The target was a STAS domain-containing protein from Gammaproteobacteria, possibly a single domain of it. Its binding site was mostly helical, combining hydrophobic side chains with arginines and glutamines.

Target sequence: MGNSMDPVHIEHTADTTHVALEAALGIRDARALHEKLNTVLAAATAIVIDGSRIERLDAAAMQVLAGFTRAARQRGLALTWHSPSPVLQQAARVLGLEIILEMAS

The starting antibody Fv: VH: QVQLVQSGAEVKKPGASVKVSCKASGYDLFFSFIHWVRQAPGQGLEWMGETLDLFDLITYNEKFKGKATMTRDTSTSTAYMELSSLRSEDTAVYYCTIDSVTSYAFKYWGQGTLVTVSS VL: DIVMTQTPLSLSVTPGQPASISCRSSQSLLYSNGYNYLEWYLQKPGQSPKLLIYKASSRASGVPDRFSGSGSGTDFTLKISRVEAEDVGVYYCFQTLQLPNTFGQGTKLEIK

Computed backbone of the complex, before any changes:
Amino acid sequence: MGNSMDPVHIEHTADTTHVALEAALGIRDARALHEKLNTVLAAATAIVIDGSRIERLDAAAMQVLAGFTRAARQRGLALTWHSPSPVLQQAARVLGLEIILEMAS
Amino acid sequence: QVQLVQSGAEVKKPGASVKVSCKASGYDLFFSFIHWVRQAPGQGLEWMGETLDLFDLITYNEKFKGKATMTRDTSTSTAYMELSSLRSEDTAVYYCTIDSVTSYAFKYWGQGTLVTVSS
Amino acid sequence: DIVMTQTPLSLSVTPGQPASISCRSSQSLLYSNGYNYLEWYLQKPGQSPKLLIYKASSRASGVPDRFSGSGSGTDFTLKISRVEAEDVGVYYCFQTLQLPNTFGQGTKLEIK
């Protein structure tokens, strides 16, 4: 299962970077998630995050995502969520992170 | 029971350098922005910059670029700010403050470190 | 850089009376998520700054309800419904929308 070790898939287009999150994100994925998302910040393009596949995530994964969205905002990078899953939305709401993750609108 | 404890006051001559420390307890620094804020005597607050280990980010206010160097030692939960080529206008209280990637504002502040630069 | 301008710079208030402090930013602090990235801090004499308000209008934990923040975009107000002796100090507005983050000049509040 080569795909199971990669918690995120990244595709760069001319003006936009697409970030597809896998179904389970946790502490064991934090390093890979950190490394992949750091490359997205370095690309300095508009960002579209696809959260539609998320079925499970823990607090560490949520913190990585929160740091990512804040870093993107502070650098003026437009960030849009595409289809955050009900699980992801519920986790963000329970943890009070909807604003930080830019999912409140 | 989050606590930020800074190193003690320093008196330096012009041209010297100083390294201010800020030790955090009760908080996970890896997921935290550490900010440095300056306040010259009788003056307002100035944001100097921030660090975040999560993405290896260091961002300086341009005014302090080349003057300040911000580093961290996560193993000891300590942030550092070094000021080089000190001048009398660098006399100020220097604060560290912290927020997590999941917070909105600077809830926790160090007690401040007075750096005095005099001939 | 976003310039933050406070008025007045000094305020003298009789205990029990209201106080109001204005903060204007050179650019809108309203982000696309509908929130204003504006905070208020109080620095009491001899102390570190303390958070009062974040997101323009949300009181920080432990802050008395006589403190309220309002405003949006470029114009923000901190109000104290009834000033107490412990409210003496310098009040700062602060923006976190973009780097570098910037403070206003501060408003010194004193008791008559």
């Amino acid at each position: 299962m080569g795909n199971s070790m990669d918690p995120v898939h990244i595709e760069h287009t001319a003006d936009t970077t697409h970030v597809a999150l896998e179904a389970a994100l946790g502490i064991r994925d934090a390093r890979a998630l950190h490394e992949k998302l750091n490359t997205v910040l370095a690309a300095a393009t508009a960002i579209v995050i696809d959260g539609s596949r998320i079925e499970r995530l823990d607090a560490a994964a949520m913190q990585v995502l929160a740091g990512f969205t804040r870093a993107a905002r502070q650098r003026g990078l437009a960030l849009t969520w595409h289809s955050p899953s009900p699980v992801l939305q519920q986790a963000a709401r329970v943890l009070g992170l909807e604003i930080i993750l830019e999912m409140a609108s | 029971q989050v606590q930020l404890v800074q190193s003690g006051a320093e008196v330096k001559k012009p041209g010297a350098s100083v390294k201010v420390s800020c030790k955090a307890s009760g908080y996970d620094l890896f997921f935290s922005f550490i900010h440095w804020v300056r306040q010259a005597p009788g003056q307002g607050l100035e944001w100097m910059g921030e660090t975040l280990d999560l993405f290896d980010l260091i961002t300086y206010n341009e005014k302090f670029k080349g003057k300040a160097t911000m580093t961290r030692d996560t193993s000891t939960s300590t942030a550092y700010m070094e000021l080089s080529s000190l001048r009398s206008e660098d006399t100020a209280v220097y604060y560290c403050t912290i927020d997590s990637v999941t917070s909105y504002a600077f809830k926790y502040w160090g007690q401040g470190t007075l750096v005095t630069v005099s001939s | 850089d976003i310039v933050m301008t406070q008025t007045p710079l000094s305020l003298s208030v009789t205990p029990g009376q209201p106080a109001s402090i204005s903060c204007r930013s050179s650019q809108s602090l309203l982000y696309s998520n509908g929130y204003n990235y504006l905070e208020w801090y109080l620095q009491k004499p001899g102390q570190s700054p303390k958070l009062l308000i974040y997101k323009a209008s949300s009181r920080a934990s432990g802050v008395p309800d006589r403190f309220s923040g309002s405003g949006s975009g470029t114009d923000f107000t901190l109000k104290i419904s009834r000033v107490e002796a412990e409210d003496v100090g310098v009040y700062y507005c602060f923006q976190t929308l973009q780097l570098p983050n910037t403070f206003g000049q501060g408003t010194k509040l004193e008791i008559k």

Every structure, gain, loss and tie described here was a computed estimate, and none was measured. Numbering runs sequentially along each chain. Antibody residues carry HC (heavy chain) or LC (light chain), and unprefixed residues belong to the target. Each mutant was built on and compared with the best design so far, called the incumbent.

The first mutant changed HC Phe33 to Tyr, HC His35 to Ser and LC Tyr35 to Leu. HC Phe33 had rested on Arg70, HC His35 had grazed it, and LC Tyr35 had touched Ile99. The prediction was a tie, so the starting design stayed. HC Tyr33 and LC Leu35 kept their predecessors' contacts, which probably explained the tolerance, while HC Ser35 made none.

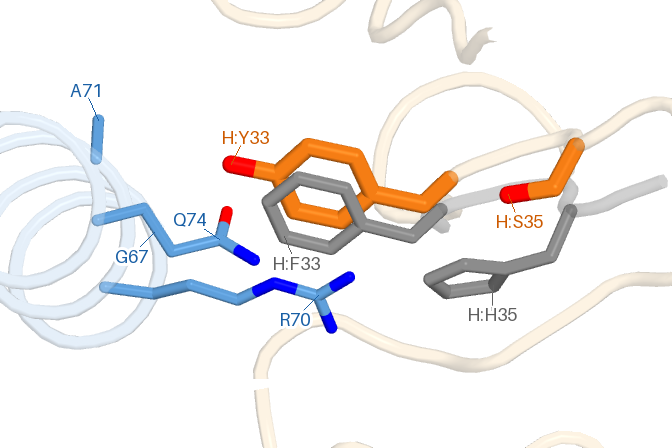
HC Phe33 to Tyr and HC His35 to Ser near Arg70 and Gln74, with old side chains gray, new ones orange and target residues blue. Here and below, any dashes link polar atoms that lie close in one sampled model; the text counts only contacts that most of the models share.

HC Phe33 to Tyr, on Arg70, was next combined with HC Phe106 to Ala, which had no steady contact, and LC Leu99 to Pro, on Gln74. This mutant came out level. The tyrosine gained a hydrogen bond to Gln74 while the proline nearly lost touch with it, effects that may have cancelled.

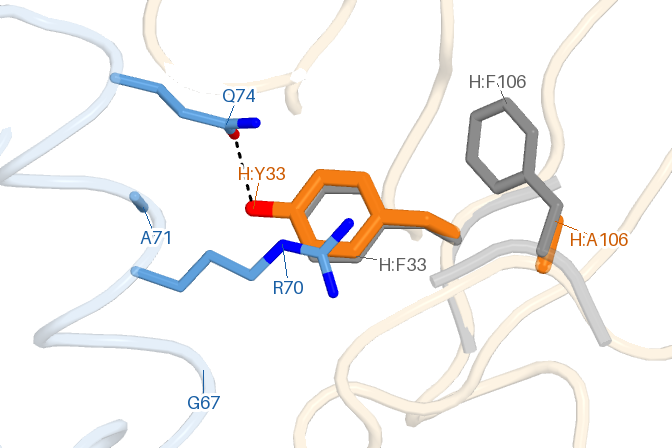
HC Phe33 to Tyr and HC Phe106 to Ala, with Arg70 and Gln74.

HC Leu54 lay against Val64 and hydrogen-bonded to His34 through its backbone, HC Ser100 made a backbone bond to Arg70, and LC Leu99 touched Gln74. Changing HC Leu54 to Thr, HC Ser100 to Lys and LC Leu99 to Asn put the mutant far behind in the prediction. No reliable pose emerged, though lost hydrophobic surface and a positive charge near Arg70 were plausible causes.

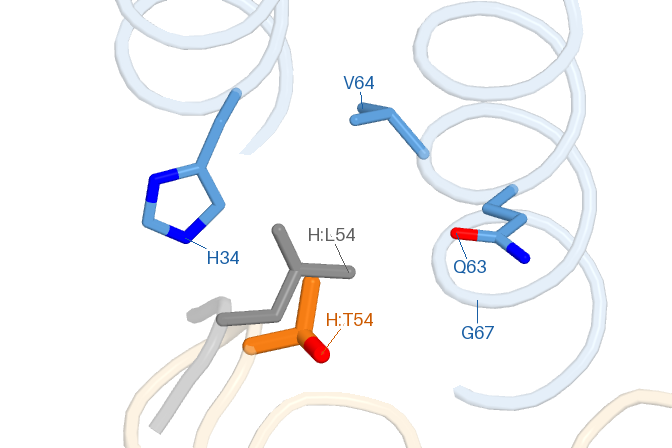
HC Leu54 to Thr beside His34 and Val64.

Another mutant changed HC Phe33 to Glu on Arg70, HC Leu54 to Val on Val64, and LC Asn101 to Tyr at a position without steady contact. It came out behind, and its placement was uncertain. Glutamate can pair with arginine, but here that may not have made up for losing the ring.

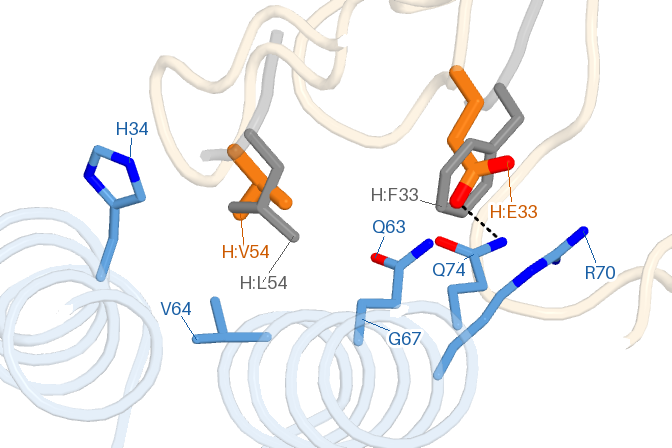
HC Leu54 to Val and HC Phe33 to Glu, with His34, Val64 and Arg70.

HC Phe55 filled a patch formed by His34, Leu37, Asn38, Leu41, Gly67 and Phe68. HC Phe55 to Trp was tried with HC Phe33 to Leu, on Arg70, and LC Leu97 to Phe, whose backbone bonded to Arg73. The prediction placed this mutant behind, without a dependable pose. Tryptophan may have been too bulky for the patch.

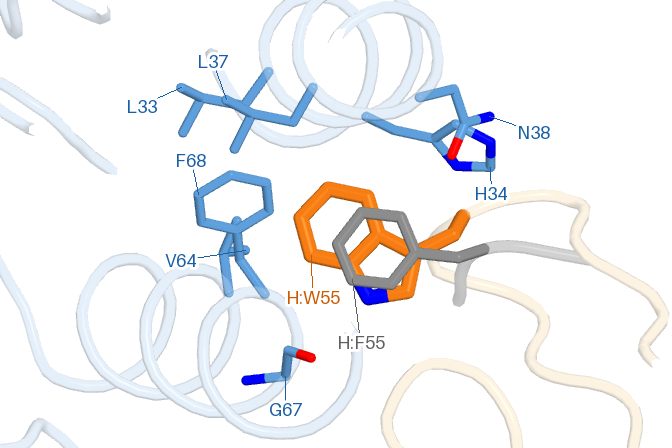
HC Phe55 to Trp among His34, Leu37, Asn38 and Phe68.

At the same patch, HC Phe55 to Val was joined by LC Ser32 to Gly, clear of the target, and LC Leu97 to Glu, at Arg73. The mutant came out behind. LC Glu97 formed a salt bridge with Arg73, but the pose shifted and the valine reached only His34. The new charge pair apparently could not repay the lost packing.

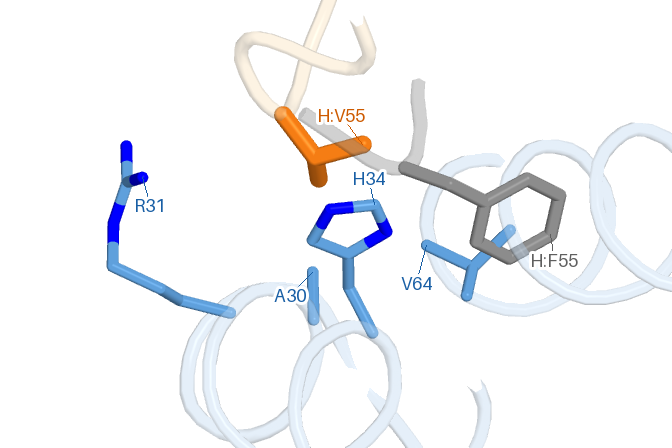
HC Phe55 to Val near His34 and Val64, with the old binder laid onto the new pose.

Three aromatic residues were then replaced: HC Phe31 to Leu on Gln63, HC Phe33 to Trp on Arg70, and LC Tyr31 to Asn on Arg73 and Glu102. The result fell behind in the prediction. With no trustworthy pose the cause stayed open, although flat rings generally suit long polar side chains like these.

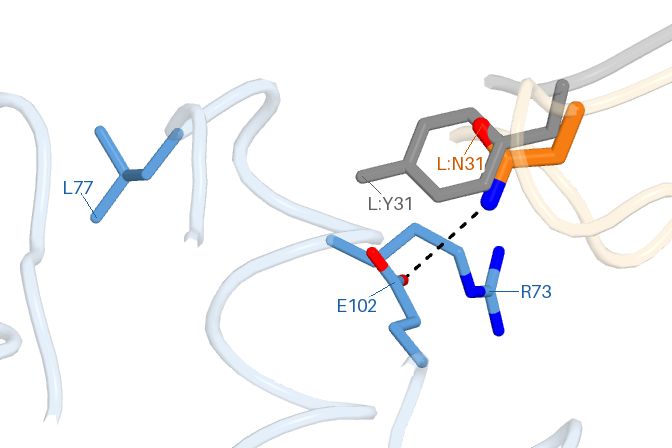
LC Tyr31 to Asn, with Arg73, Leu77 and Glu102.

HC Tyr104 to Ala removed a ring from Ile99 and Ile100, while LC Thr96 to Asn altered a residue whose backbone bonded to Arg73. Mutant and incumbent came out about even. The alanine lost contact, the Arg73 bond survived, and backbone bonds appeared from HC Phe55 to Asn38 and from LC Leu99 to Gln74. Either the ring contributed little or these gains masked its loss.

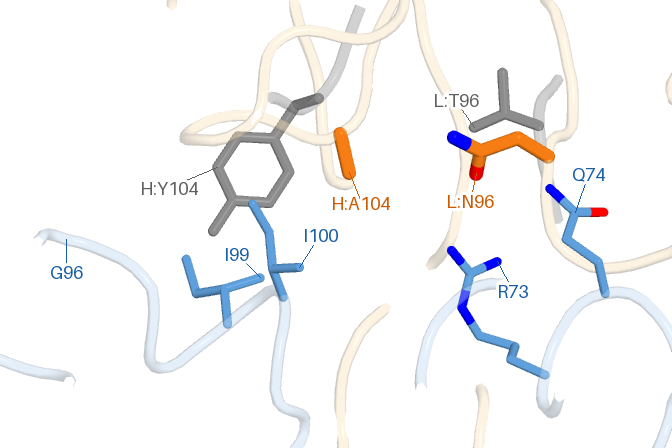
LC Thr96 to Asn and HC Tyr104 to Ala, with Arg73, Gln74, Ile99 and Ile100.

The next mutant combined HC Phe106 to Glu, without steady contact, LC Thr96 to Ser, at Arg73, and LC Leu99 to Thr, on Gln74. It came out ahead in the prediction and became the incumbent. LC Ser96 kept its bond, and LC Thr99 gripped the Gln74 backbone through both main chain and hydroxyl. HC Glu50 also bonded to Gln74, and HC Tyr104 to Arg73. This richer network probably helped, though no change was tested alone.

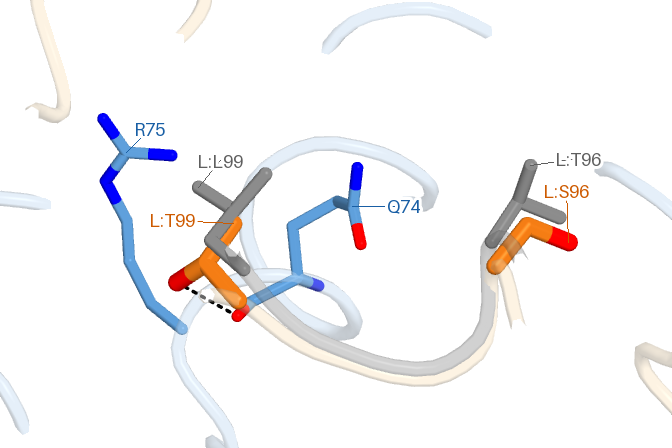
LC Leu99 to Thr and LC Thr96 to Ser, with Gln74 and Arg75.

On that background came HC Phe31 to Pro, on Gln63, HC Phe33 to Leu, on Arg70, and HC Ser103 to His, which had brushed Arg70 and Ile100. The mutant landed far behind and could not be placed with confidence. Two rings were gone, and proline may also have distorted the first heavy-chain loop.

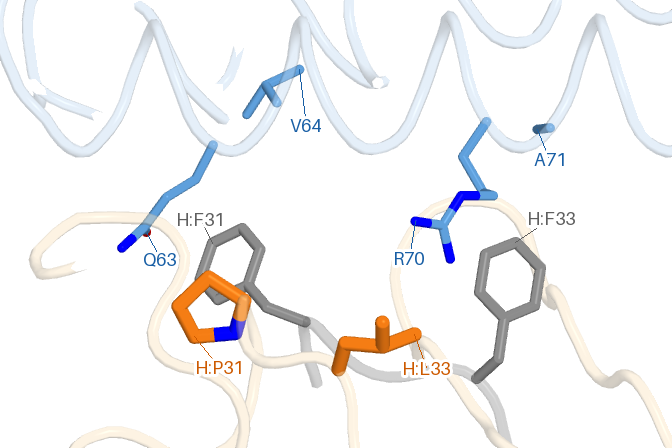
HC Phe31 to Pro and HC Phe33 to Leu, with Gln63 and Arg70.

HC Asp99 formed a salt bridge with Arg70, whereas HC Leu29 had no steady contact. With HC Asp99 to Glu and HC Leu29 to Phe, the mutant moved ahead in the prediction, and both changes were kept. The bridge persisted, and the backbones of HC Val101 and HC Ser103 gained bonds to Arg70, although LC Lys55 left Ile99. The longer acid may have seated the loop better around the arginine, but the phenylalanine could have helped indirectly.

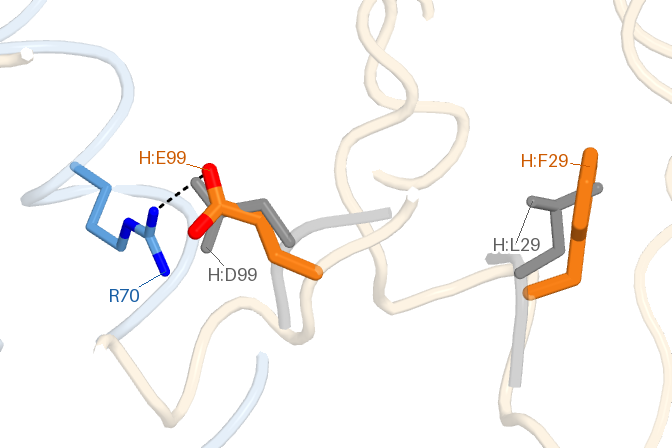
HC Asp99 to Glu and HC Leu29 to Phe, with Arg70.

HC Ala105 to Asp, HC Lys107 to Asp and LC Ser58 to Asn all involved positions without steady target contact. Together they came out behind. The new residues made no contact either, but HC Ser100 lost its bond to Arg70 and HC Val101 left Gly67, while new bonds formed elsewhere. The contacts gave no clear explanation.

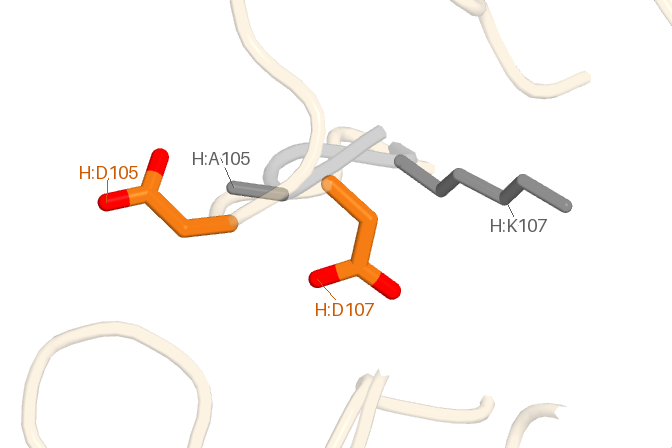
HC Ala105 to Asp and HC Lys107 to Asp, with no target residue near enough to draw.

The following changes were HC Leu54 to Ile, against His34 and Val64, HC Tyr104 to Arg, against Arg70, Arg73 and Ile100, and LC Thr99 to Ile, on Gln74. The prediction put the mutant far behind and offered no firm pose. Since alanine had been tolerated at HC position 104, repulsion from the target's arginines was a likelier problem there than the missing ring.

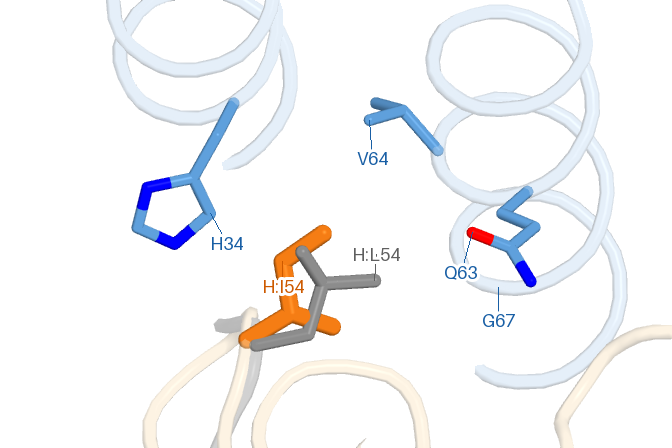
HC Leu54 to Ile, with His34, Gln63 and Val64.

HC Val101 sat against Gln63, Ala66 and Gly67 and bonded to Arg70. HC Val101 to Gln was combined with HC Asp28 to Gln, which had skimmed Gln63, and LC Thr99 to Arg, on Gln74. This mutant came out far behind, its pose unresolved. Glutamine may have crowded the helix face, and the arginine brought positive charge to a basic stretch.

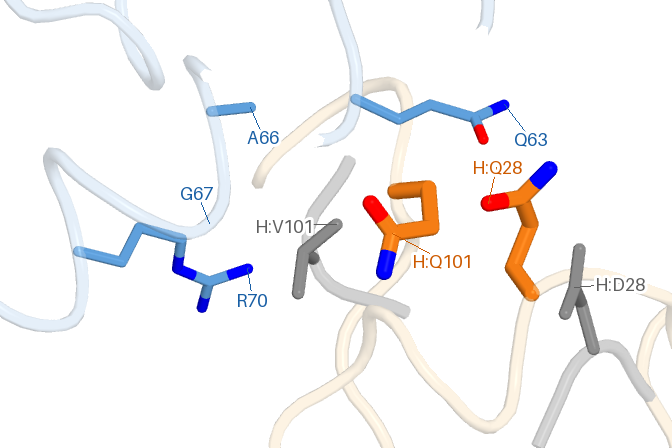
HC Val101 to Gln and HC Asp28 to Gln, with Gln63, Ala66, Gly67 and Arg70.

Another set changed HC Phe31 to Ile on Gln63, HC Phe55 to Pro in the patch around Phe68, and LC Tyr31 to Leu on Arg73 and Glu102. It trailed far behind in the prediction. No credible pose was found, probably because three packing rings were removed at once.

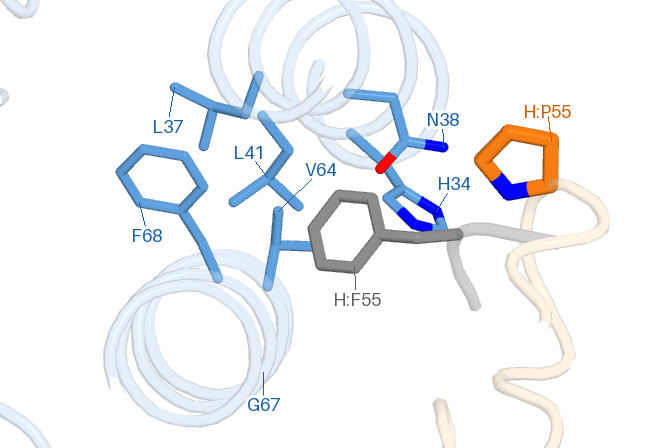
HC Phe55 to Pro, with His34, Leu37, Asn38, Leu41 and Phe68.

HC Leu52 to Ser and HC Ile58 to Ala shrank a residue that grazed Gly67 and one with no steady contact, while LC Tyr35 to Ile acted on Ile99. The mutant came out ahead and took over as incumbent. LC Ile35 still touched Ile99, and the two smaller residues made no contact. HC Glu50 traded Gln74 for a salt bridge with Arg70, HC Phe31 reached Ala60, and HC Phe55 moved from His34 and Leu37 toward Ala71. The trimming may have let the second heavy-chain loop resettle.

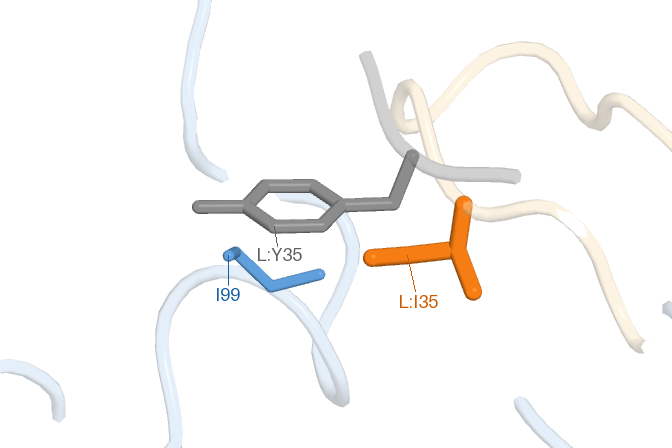
LC Tyr35 to Ile beside Ile99.

Next came HC Leu54 to Phe, at His34 and Val64, LC Ser96 to Arg, whose backbone bonded to Arg73 and Gln74, and LC Asn101 to Leu, which by now bonded to Gln74. The mutant fell far behind in the prediction. The phenylalanine kept its contacts, but LC Arg96 sat close to Arg70 and Arg73, the leucine lost the Gln74 bond, and the HC Glu50 salt bridge disappeared. Charge repulsion was a likely contributor.

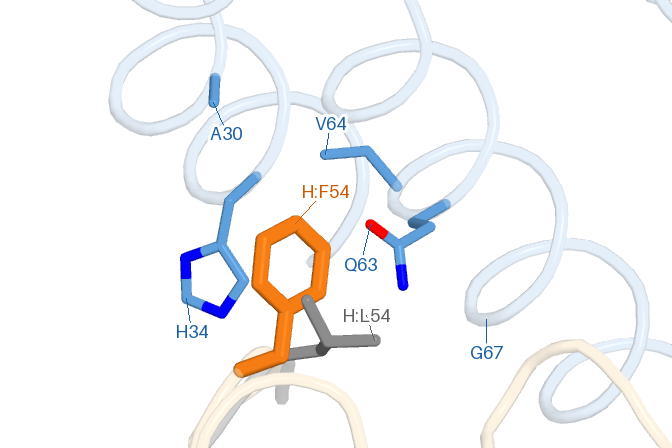
HC Leu54 to Phe, with His34 and Val64.

LC Ser96 to Asp, at Arg73 and Gln74, was combined with LC Ile35 to Val, on Ile99, and LC Thr99 to Leu, restoring the original residue on Gln74. This mutant came out ahead and became the incumbent. The valine only skimmed Ile99, and the leucine gave up the hydroxyl bond but kept the backbone bonds and packing. LC Asp96 retained its bonds, and LC Gln98 added one to Gln74. The acid formed no salt bridge, yet may have suited the positive surroundings.

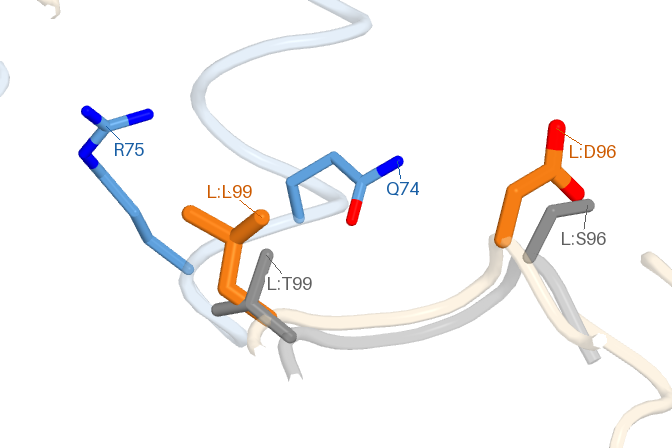
LC Thr99 to Leu and LC Ser96 to Asp, with Gln74 and Arg75.

That mutant was the best overall, far ahead of the start in the prediction and with a confidently modelled interface. It carried HC Phe29, HC Ser52, HC Ala58, HC Glu99, HC Glu106, LC Val35 and LC Asp96.

Final sequence: VH: QVQLVQSGAEVKKPGASVKVSCKASGYDFFFSFIHWVRQAPGQGLEWMGETSDLFDLATYNEKFKGKATMTRDTSTSTAYMELSSLRSEDTAVYYCTIESVTSYAEKYWGQGTLVTVSS VL: DIVMTQTPLSLSVTPGQPASISCRSSQSLLYSNGVNYLEWYLQKPGQSPKLLIYKASSRASGVPDRFSGSGSGTDFTLKISRVEAEDVGVYYCFQDLQLPNTFGQGTKLEIK

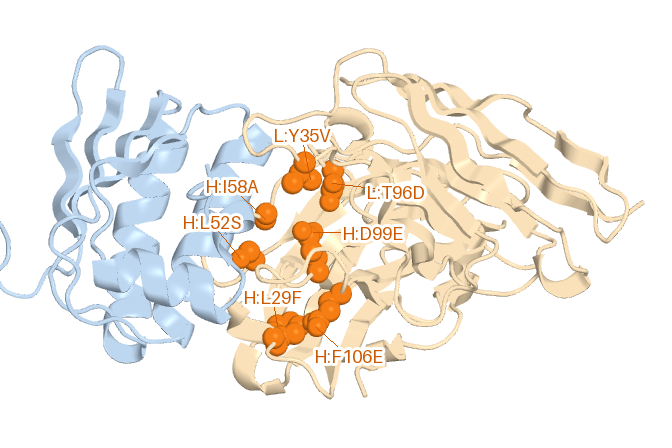
The whole final complex, with the target pale blue, the binder pale orange and side chains that differ from the start as orange spheres.

For this target, the predictions favored surrounding Arg70 with acids, HC Glu50 and HC Glu99, and a phenylalanine or tyrosine at HC position 33. Arg73 and Gln74 were held by backbone bonds from LC positions 96 to 99, supported by LC Tyr31, LC Tyr37 and LC Asn101. A small polar or acidic residue suited LC position 96, and leucine or threonine suited LC position 99.

On the hydrophobic side, the favored designs kept HC Phe55 against Leu41 and Phe68, HC Leu54 on Val64, HC Phe31 on Gln63 and the compact HC Val101 against Ala66 and Gly67. LC position 35 and HC position 104 tolerated smaller side chains. The predictions argued against adding positive charge near Arg70 and Arg73, and against replacing those hydrophobic anchors, although the changes came in groups and individual blame remained an inference.